A binder to this site on the PsiF repeat-containing protein of Acinetobacter had to cover a largely helical surface on which hydrocarbon side chains lay interspersed with amides and charges. The chemical problem was to bury the nonpolar parts without stripping water from polar groups that would then have no partner.

The target sequence was: MKNMMLKTAGAFLVAALASQTYAADLSKSTNIRGDLEKNCQTSFTNAKVLSTSEASKFCKCTIDSQAKMTNADEWEIQSAINAKKDPRTVGVVKRTEQYMNTCAGADLIKKVQTAAQSAQAKKK

The starting binder, a nanobody, was: EVQLVESGGGLVQAGGSLRLFCAASGFIAFAVITAWLRQAPGKRREWVALIRLRGGTDYADSVKDRFTISRDNAKNTVSLQMNSLKPEDTAIYFCARWDILLGWLWGQGTQVTVSS

In silico complex, binder last:
Amino acid sequence: MKNMMLKTAGAFLVAALASQTYAADLSKSTNIRGDLEKNCQTSFTNAKVLSTSEASKFCKCTIDSQAKMTNADEWEIQSAINAKKDPRTVGVVKRTEQYMNTCAGADLIKKVQTAAQSAQAKKK
Amino acid sequence: EVQLVESGGGLVQAGGSLRLFCAASGFIAFAVITAWLRQAPGKRREWVALIRLRGGTDYADSVKDRFTISRDNAKNTVSLQMNSLKPEDTAIYFCARWDILLGWLWGQGTQVTVSS
Repeated sequence: MKNMMLKTAGAFLVAALASQTYAADLSKSTNIRGDLEKNCQTSFTNAKVLSTSEASKFCKCTIDSQAKMTNADEWEIQSAINAKKDPRTVGVVKRTEQYMNTCAGADLIKKVQTAAQSAQAKKK
Repeated sequence: EVQLVESGGGLVQAGGSLRLFCAASGFIAFAVITAWLRQAPGKRREWVALIRLRGGTDYADSVKDRFTISRDNAKNTVSLQMNSLKPEDTAIYFCARWDILLGWLWGQGTQVTVSS
């Protein structure tokens, strides 16, 4: 893992990188949204959870939805958590789920959810 | 797999510092809240610090001004800088994230031991 190209660190390097696709360096990005989408895609394909085309679609939908979130949305979620209520009952969560179902499709969302559930089960 | 992995734990003398990392494999794009919790032997798990998607943070009173939670979006990691460590900070530290699509996700924990 490494990062010779990312910083001023040319003299003290630890770098032996696999032939995986690397995440874009957001600190130098002239297209933050595009690089967030690329980083999302890279993470899913490196983890072998999604194909390239699946990751492209899922990540475009995800980053678009993330860009629309407001401070008020976050306050609503935090308020529910503090009240020991299920955050899935708040409006922004319901809207996000509906948007993702329309944009990415239920099958793709389920594939990601299943991969996360499988990983959580293995930690027992 | 889509999972969280903690690292950076270890043994340190009182007054020292450690930095914990929480990395996610498989992008977790709707991680509205990422939190650090800890569990000392024989005690209940307690929250320590959290960071929200847009950057807001909160801390437990016991660690306020000593611990700092931060996010590195380029590396898809959340970290916990722990300064002025005390023996009372000895615990297994867990990373947890609340994701709109995935619900709560947990890491396996990393041991922090502070010797006097």

Residues were numbered sequentially along each chain, not by an antibody scheme. All structures and effects on binding were computational predictions, plausible at best and never measured. In each trial a script mutated the binder, and the variant was compared with the baseline, the best design up to that point.

Trial 1 introduced R52N/L105Y. In CDR2, R52 had hydrogen-bonded to target Q78, while L105 in CDR3 had rested on target Q120. Predicted binding was essentially unchanged, and the baseline was kept. In a shifted pose, N52 hydrogen-bonded to target E74 and Q78, and Y105 still met target Q120. Backbone hydrogen bonds lost elsewhere may have offset the new contacts.

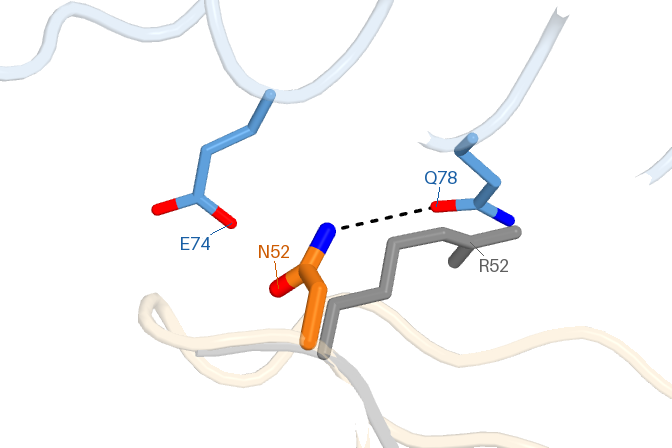
R52N beside target E74 and Q78, with the old side chain gray, the new one orange and target residues blue. Dashes in these pictures mark polar contacts in a single prediction; the text counts only contacts that most of the models share.

Trial 2 combined F27L/R54V/L102D. F27 in CDR1 had lain against target C40 and F44, R54 had spanned target M69 to E74, and L102 had touched target V112, Q113 and A116. The predicted loss was large, and no reliable binding geometry emerged. Placing aspartate against a mostly nonpolar patch was one plausible cause.

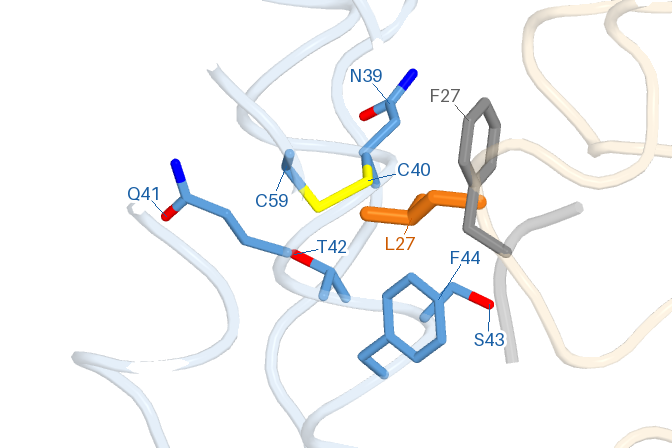
F27L overlaid on the baseline pose, near target C40, S43 and F44.

In trial 3, G26L/L50F/L102R replaced a glycine whose backbone bonded to target S43, a leucine grazing target Q78, and the leucine beside target V112. These mutations were predicted to destabilize the complex. The binder shifted, with L26 reaching target F44 and F50 reaching target Q78 and I81, but R102 only brushed target R88. The charged side chain had apparently abandoned the patch that leucine covered.

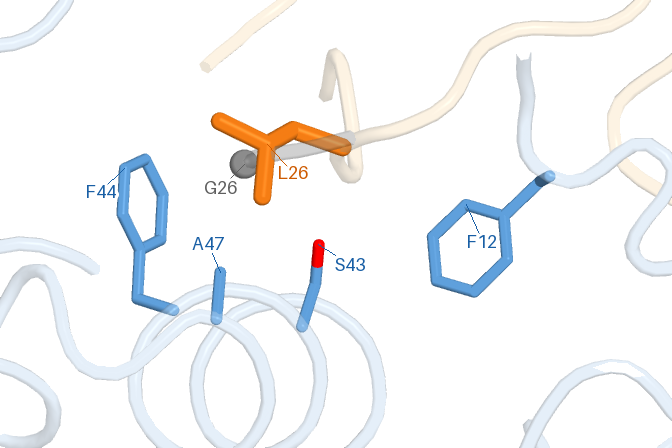
G26L with target S43, F44 and A47.

Trial 4 altered CDR2 through L53F/R54E. L53 had contacted target Q66, and R54 had hydrogen-bonded to target N71 and the M69 backbone. A large predicted loss followed, with no dependable pose. Glutamate may have been repelled by target E74, although the bulkier F53 could also have contributed.

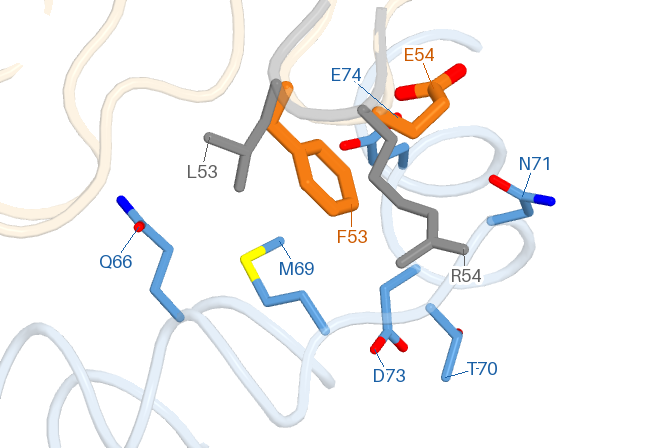
L53F/R54E overlaid on the baseline pose, near target Q66, M69, N71 and E74.

Trial 5 made the CDR3 mutations W98F/L102I. W98 had lain against target I77, I81 and P87, and L102 against target V112, Q113 and A116. The result was a predicted gain, and both were carried forward. F98 contacted target I77, P87 and R88, while I102 retained only target A116. These contacts did not explain the gain by themselves, though small adjustments that brought binder F27 against target S43 and A47 may have helped.

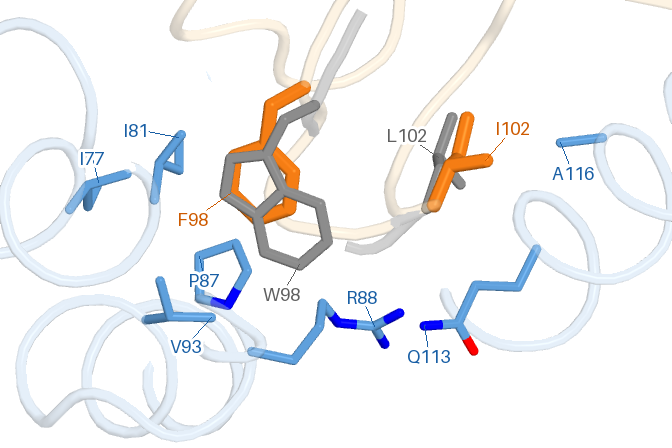
W98F/L102I among target I77, I81, P87, R88 and A116.

Trial 6 applied L101Q/I102Y, where L101 had nestled against target F58 and M100, and I102 against target A116. The pair was predicted to destabilize the complex greatly, leaving the pose uncertain. An amide was probably a poor partner for phenylalanine and methionine, and tyrosine may have been too bulky.

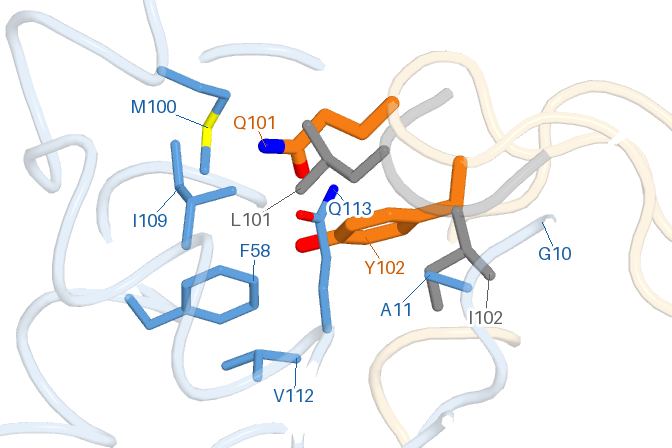
L101Q/I102Y near target F58, M100, V112 and Q113.

Trial 7 tested F30Y/F98Y/L101D. F30 had sat among target T62, S65, Q66, T96 and M100, F98 beside target P87, and L101 beside target F58. The predicted loss was large, and the binder could not be placed reliably. Each mutation added polar oxygen at a contact position, presumably at a cost in desolvation.

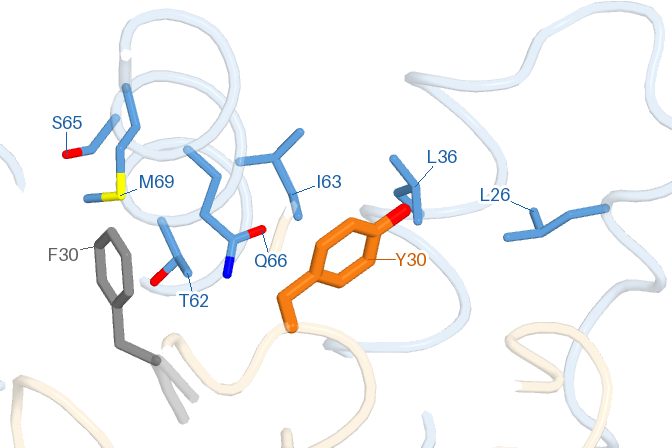
F30Y overlaid on the baseline pose, near target T62, S65 and Q66.

In trial 8 the mutations were I28T/A31P/L101I. The I28 backbone had bonded to target S43, A31 had skimmed target Q66, and L101 had contacted target F58 and M100, with a backbone bond to target Q113. This set was predicted to stabilize the complex and entered the baseline. All three positions kept their partners, while the backbone of binder A29 gained hydrogen bonds to target T62 and Q66. Proline may have helped organize CDR1, but its effect was not isolated.

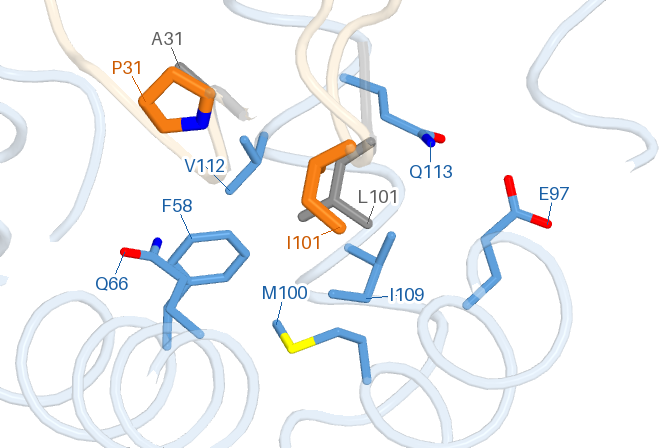
A31P/L101I with target Q66, F58, M100 and Q113.

Trial 9 paired L53V/G103N. L53 had touched target Q66 and M69 and bonded through its backbone to target E74, whereas G103 had scarcely reached target R88. The outcome was a predicted loss. N103 now met target R88, but V53 made only glancing contact with target E74, and binder A29 lost its backbone bonds. Valine was probably too short to replace leucine here.

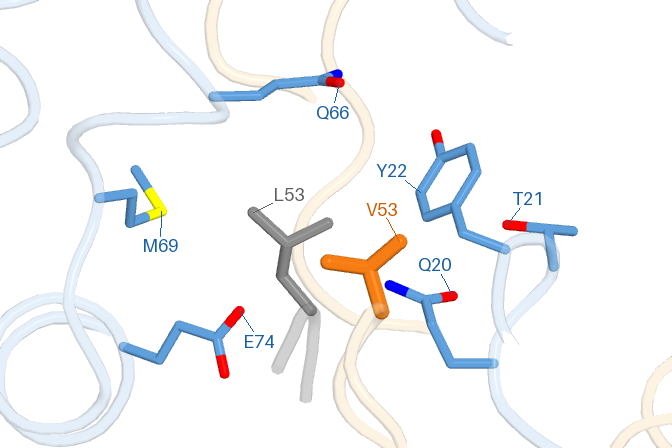
L53V near target Q66, M69 and E74.

Trial 10 reshaped CDR3 with F98I/I100V/I102M. F98 had contacted target I77, P87 and R88, I100 target V93 and T96, and I102 target A116. Together they gave a large predicted loss. V100 kept its partners and M102 added target V112, but I98 held only target P87. Nonpolar character alone thus seemed insufficient, perhaps because position 98 needed the breadth of a ring.

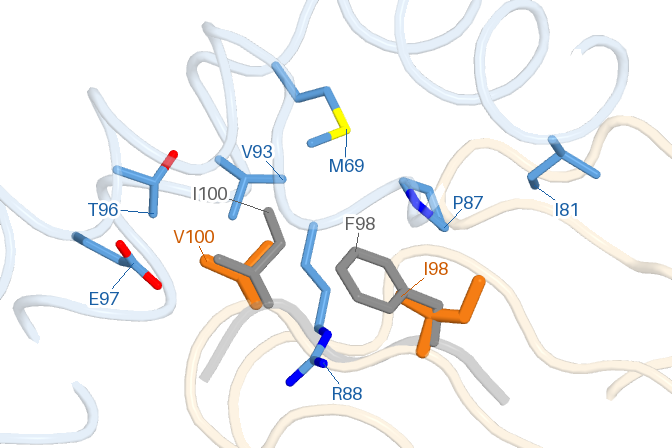
F98I/I100V near target P87, R88, V93 and T96.

Trial 11 introduced L53Y/F98E, replacing the leucine beside target Q66 and M69 and the ring beside target I77, P87 and R88. The complex was predicted to be strongly destabilized. Y53 retained only target M69, and E98 formed a salt bridge with target R88 while giving up the other two partners. The ion pair apparently could not compensate for the lost packing.

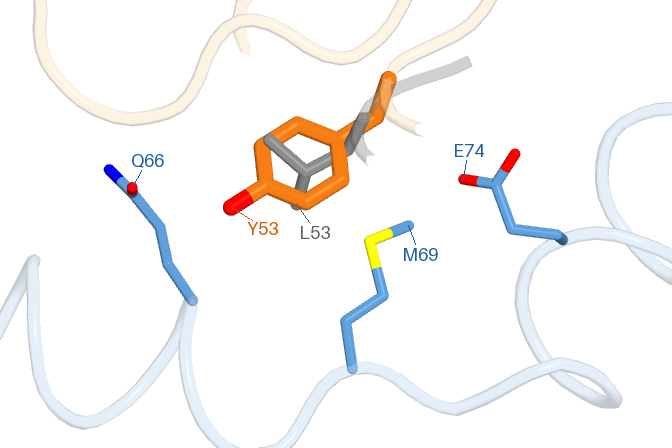
L53Y with target Q66, M69 and E74.

Trial 12 combined L50F/R54L/G103F. L50 and G103 had lain just within reach of target Q78 and R88, respectively, and R54 had hydrogen-bonded to target M69 and N71. A predicted gain made this variant the baseline. F50 covered target Q78 and I81, F103 lay against target R88, and L54 contacted target M69, T70, N71 and E74, keeping the backbone bond to E74. The added nonpolar contact plausibly outweighed arginine's lost hydrogen bonds.

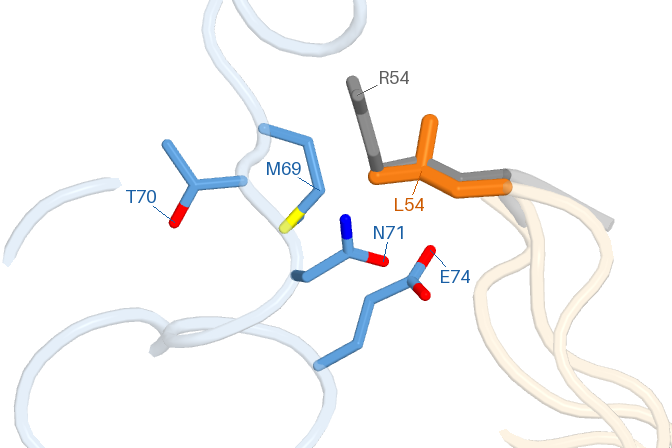
R54L against target M69, T70, N71 and E74.

In trial 13, R52V/L53V/I102S shortened side chains that had contacted target E74 and Q78, target Q66, and target V112 and A116, respectively. The predicted loss was large, with no trustworthy pose. Removing packing from both CDR2 and CDR3, along with the hydrogen bond to target Q78, probably left too little support.

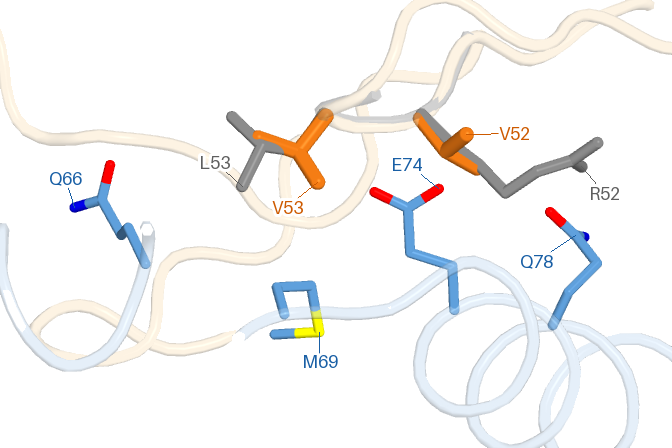
R52V/L53V overlaid on the baseline pose, near target Q66, E74 and Q78.

Trial 14 examined T28I/I101F/F103G. The T28 backbone had bonded to target S43, I101 had met target F58 and M100, and F103 had covered target R88. The combination was predicted to destabilize the complex. I28 kept the bond and F101 additionally reached target I109, but G103 left target R88 almost uncovered, and binder I102 lost target V112. The larger ring at 101 may have displaced its neighbor.

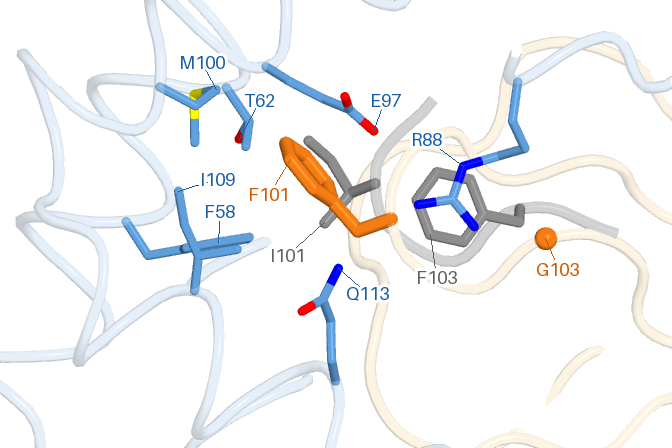
I101F/F103G with target F58, M100, I109 and R88.

Trial 15 made I102E/F103E, at residues that had rested on target V112 and A116 and on target R88. A large predicted loss resulted, and no pose was well defined. Any attraction to target R88 was presumably outweighed by the cost of desolvating adjacent carboxylates.

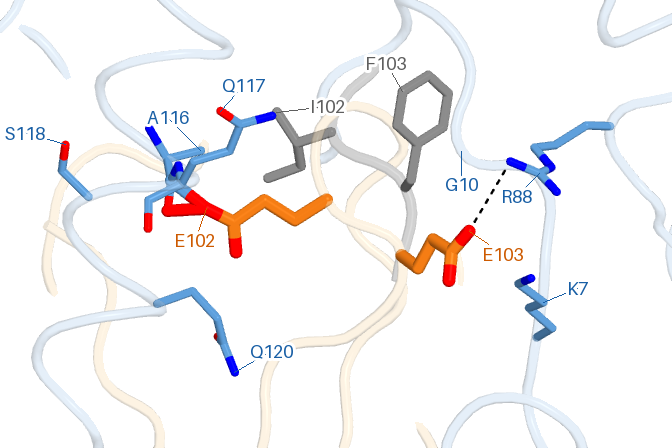
I102E/F103E near target R88, A116 and Q120.

Trial 16 restored starting residues through F50L/I102L/F103G. F50 had covered target Q78 and I81, I102 target V112 and A116, and F103 target R88. This brought a predicted loss. L102 kept the same partners, whereas L50 lost target I81 and G103 hardly reached target R88, suggesting that one or both rings had been useful.

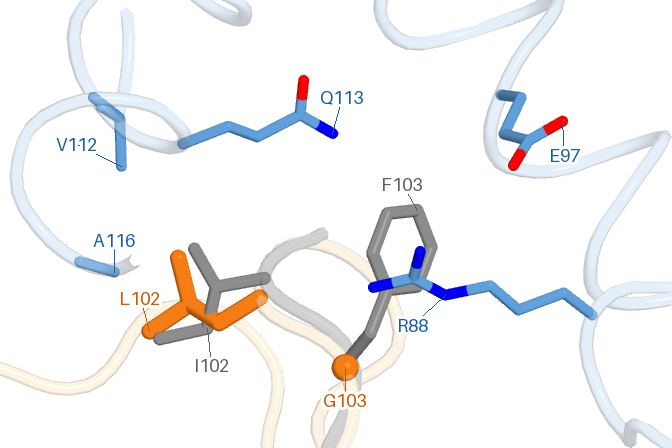
I102L/F103G near target R88, V112 and A116.

Trial 17 applied F27M/L54E/I100L. F27 had sat among target S43, F44, V49, V112, A115 and A116, L54 along target M69 to E74, and I100 on target V93 and T96. The mutations were predicted to destabilize the complex greatly. M27 preserved much of the packing, but L100 lost target V93, and E54 placed its charge close to target E74. Repulsion was a likely contributor, consistent with trial 4.

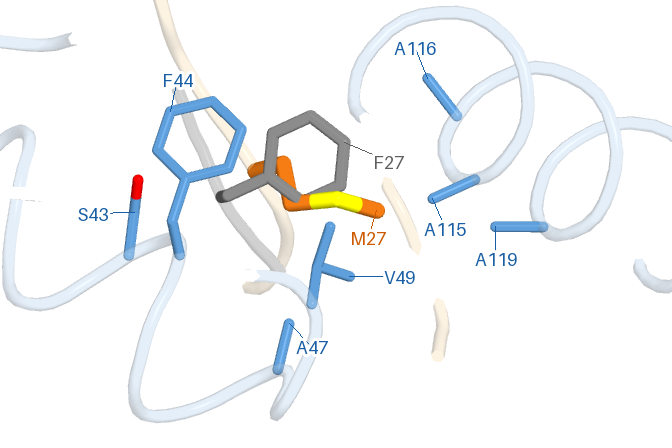
F27M among target F44, A47, V49, A115 and A116.

The best design overall was that of trial 12, carrying I28T/A31P/L50F/R54L/W98F/L101I/L102I/G103F. It showed a large predicted gain over the starting nanobody, with a confidently modelled interface.

Its sequence was: EVQLVESGGGLVQAGGSLRLFCAASGFTAFPVITAWLRQAPGKRREWVAFIRLLGGTDYADSVKDRFTISRDNAKNTVSLQMNSLKPEDTAIYFCARFDIIIFWLWGQGTQVTVSS

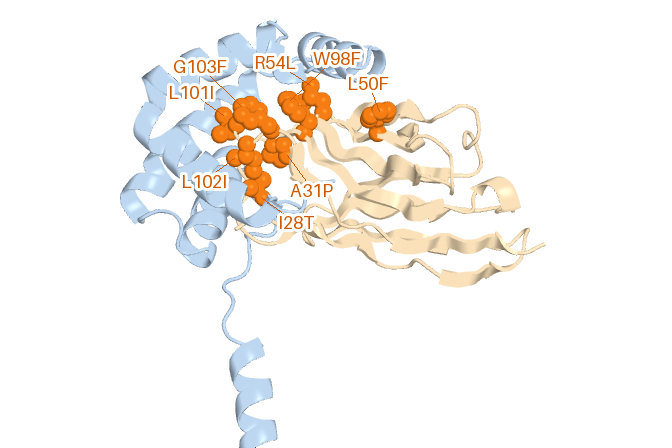
The final complex, with the target pale blue, the binder pale orange and side chains that differ from the start as orange spheres.

The predictions favored closely fitting nonpolar side chains across all three loops, although mutations were always made in groups and individual roles remained inferences. In CDR3, they favored phenylalanine at 98 against target I77 and P87, isoleucine at 100 to 102 against target V93, F58, M100, V112 and A116, and phenylalanine at 103 over target R88. In CDR1, the preferred design kept F27 beside target F44 and F30 beside target Q66, with threonine and proline at 28 and 31. In CDR2, it used phenylalanine at 50 against target I81, leucines at 53 and 54, and a hydrogen-bonding side chain at 52 for target Q78. The predictions disfavored polar or charged side chains at 98, 101 and 102, glutamate at 54 near target E74, and either valine or an aromatic ring at 53.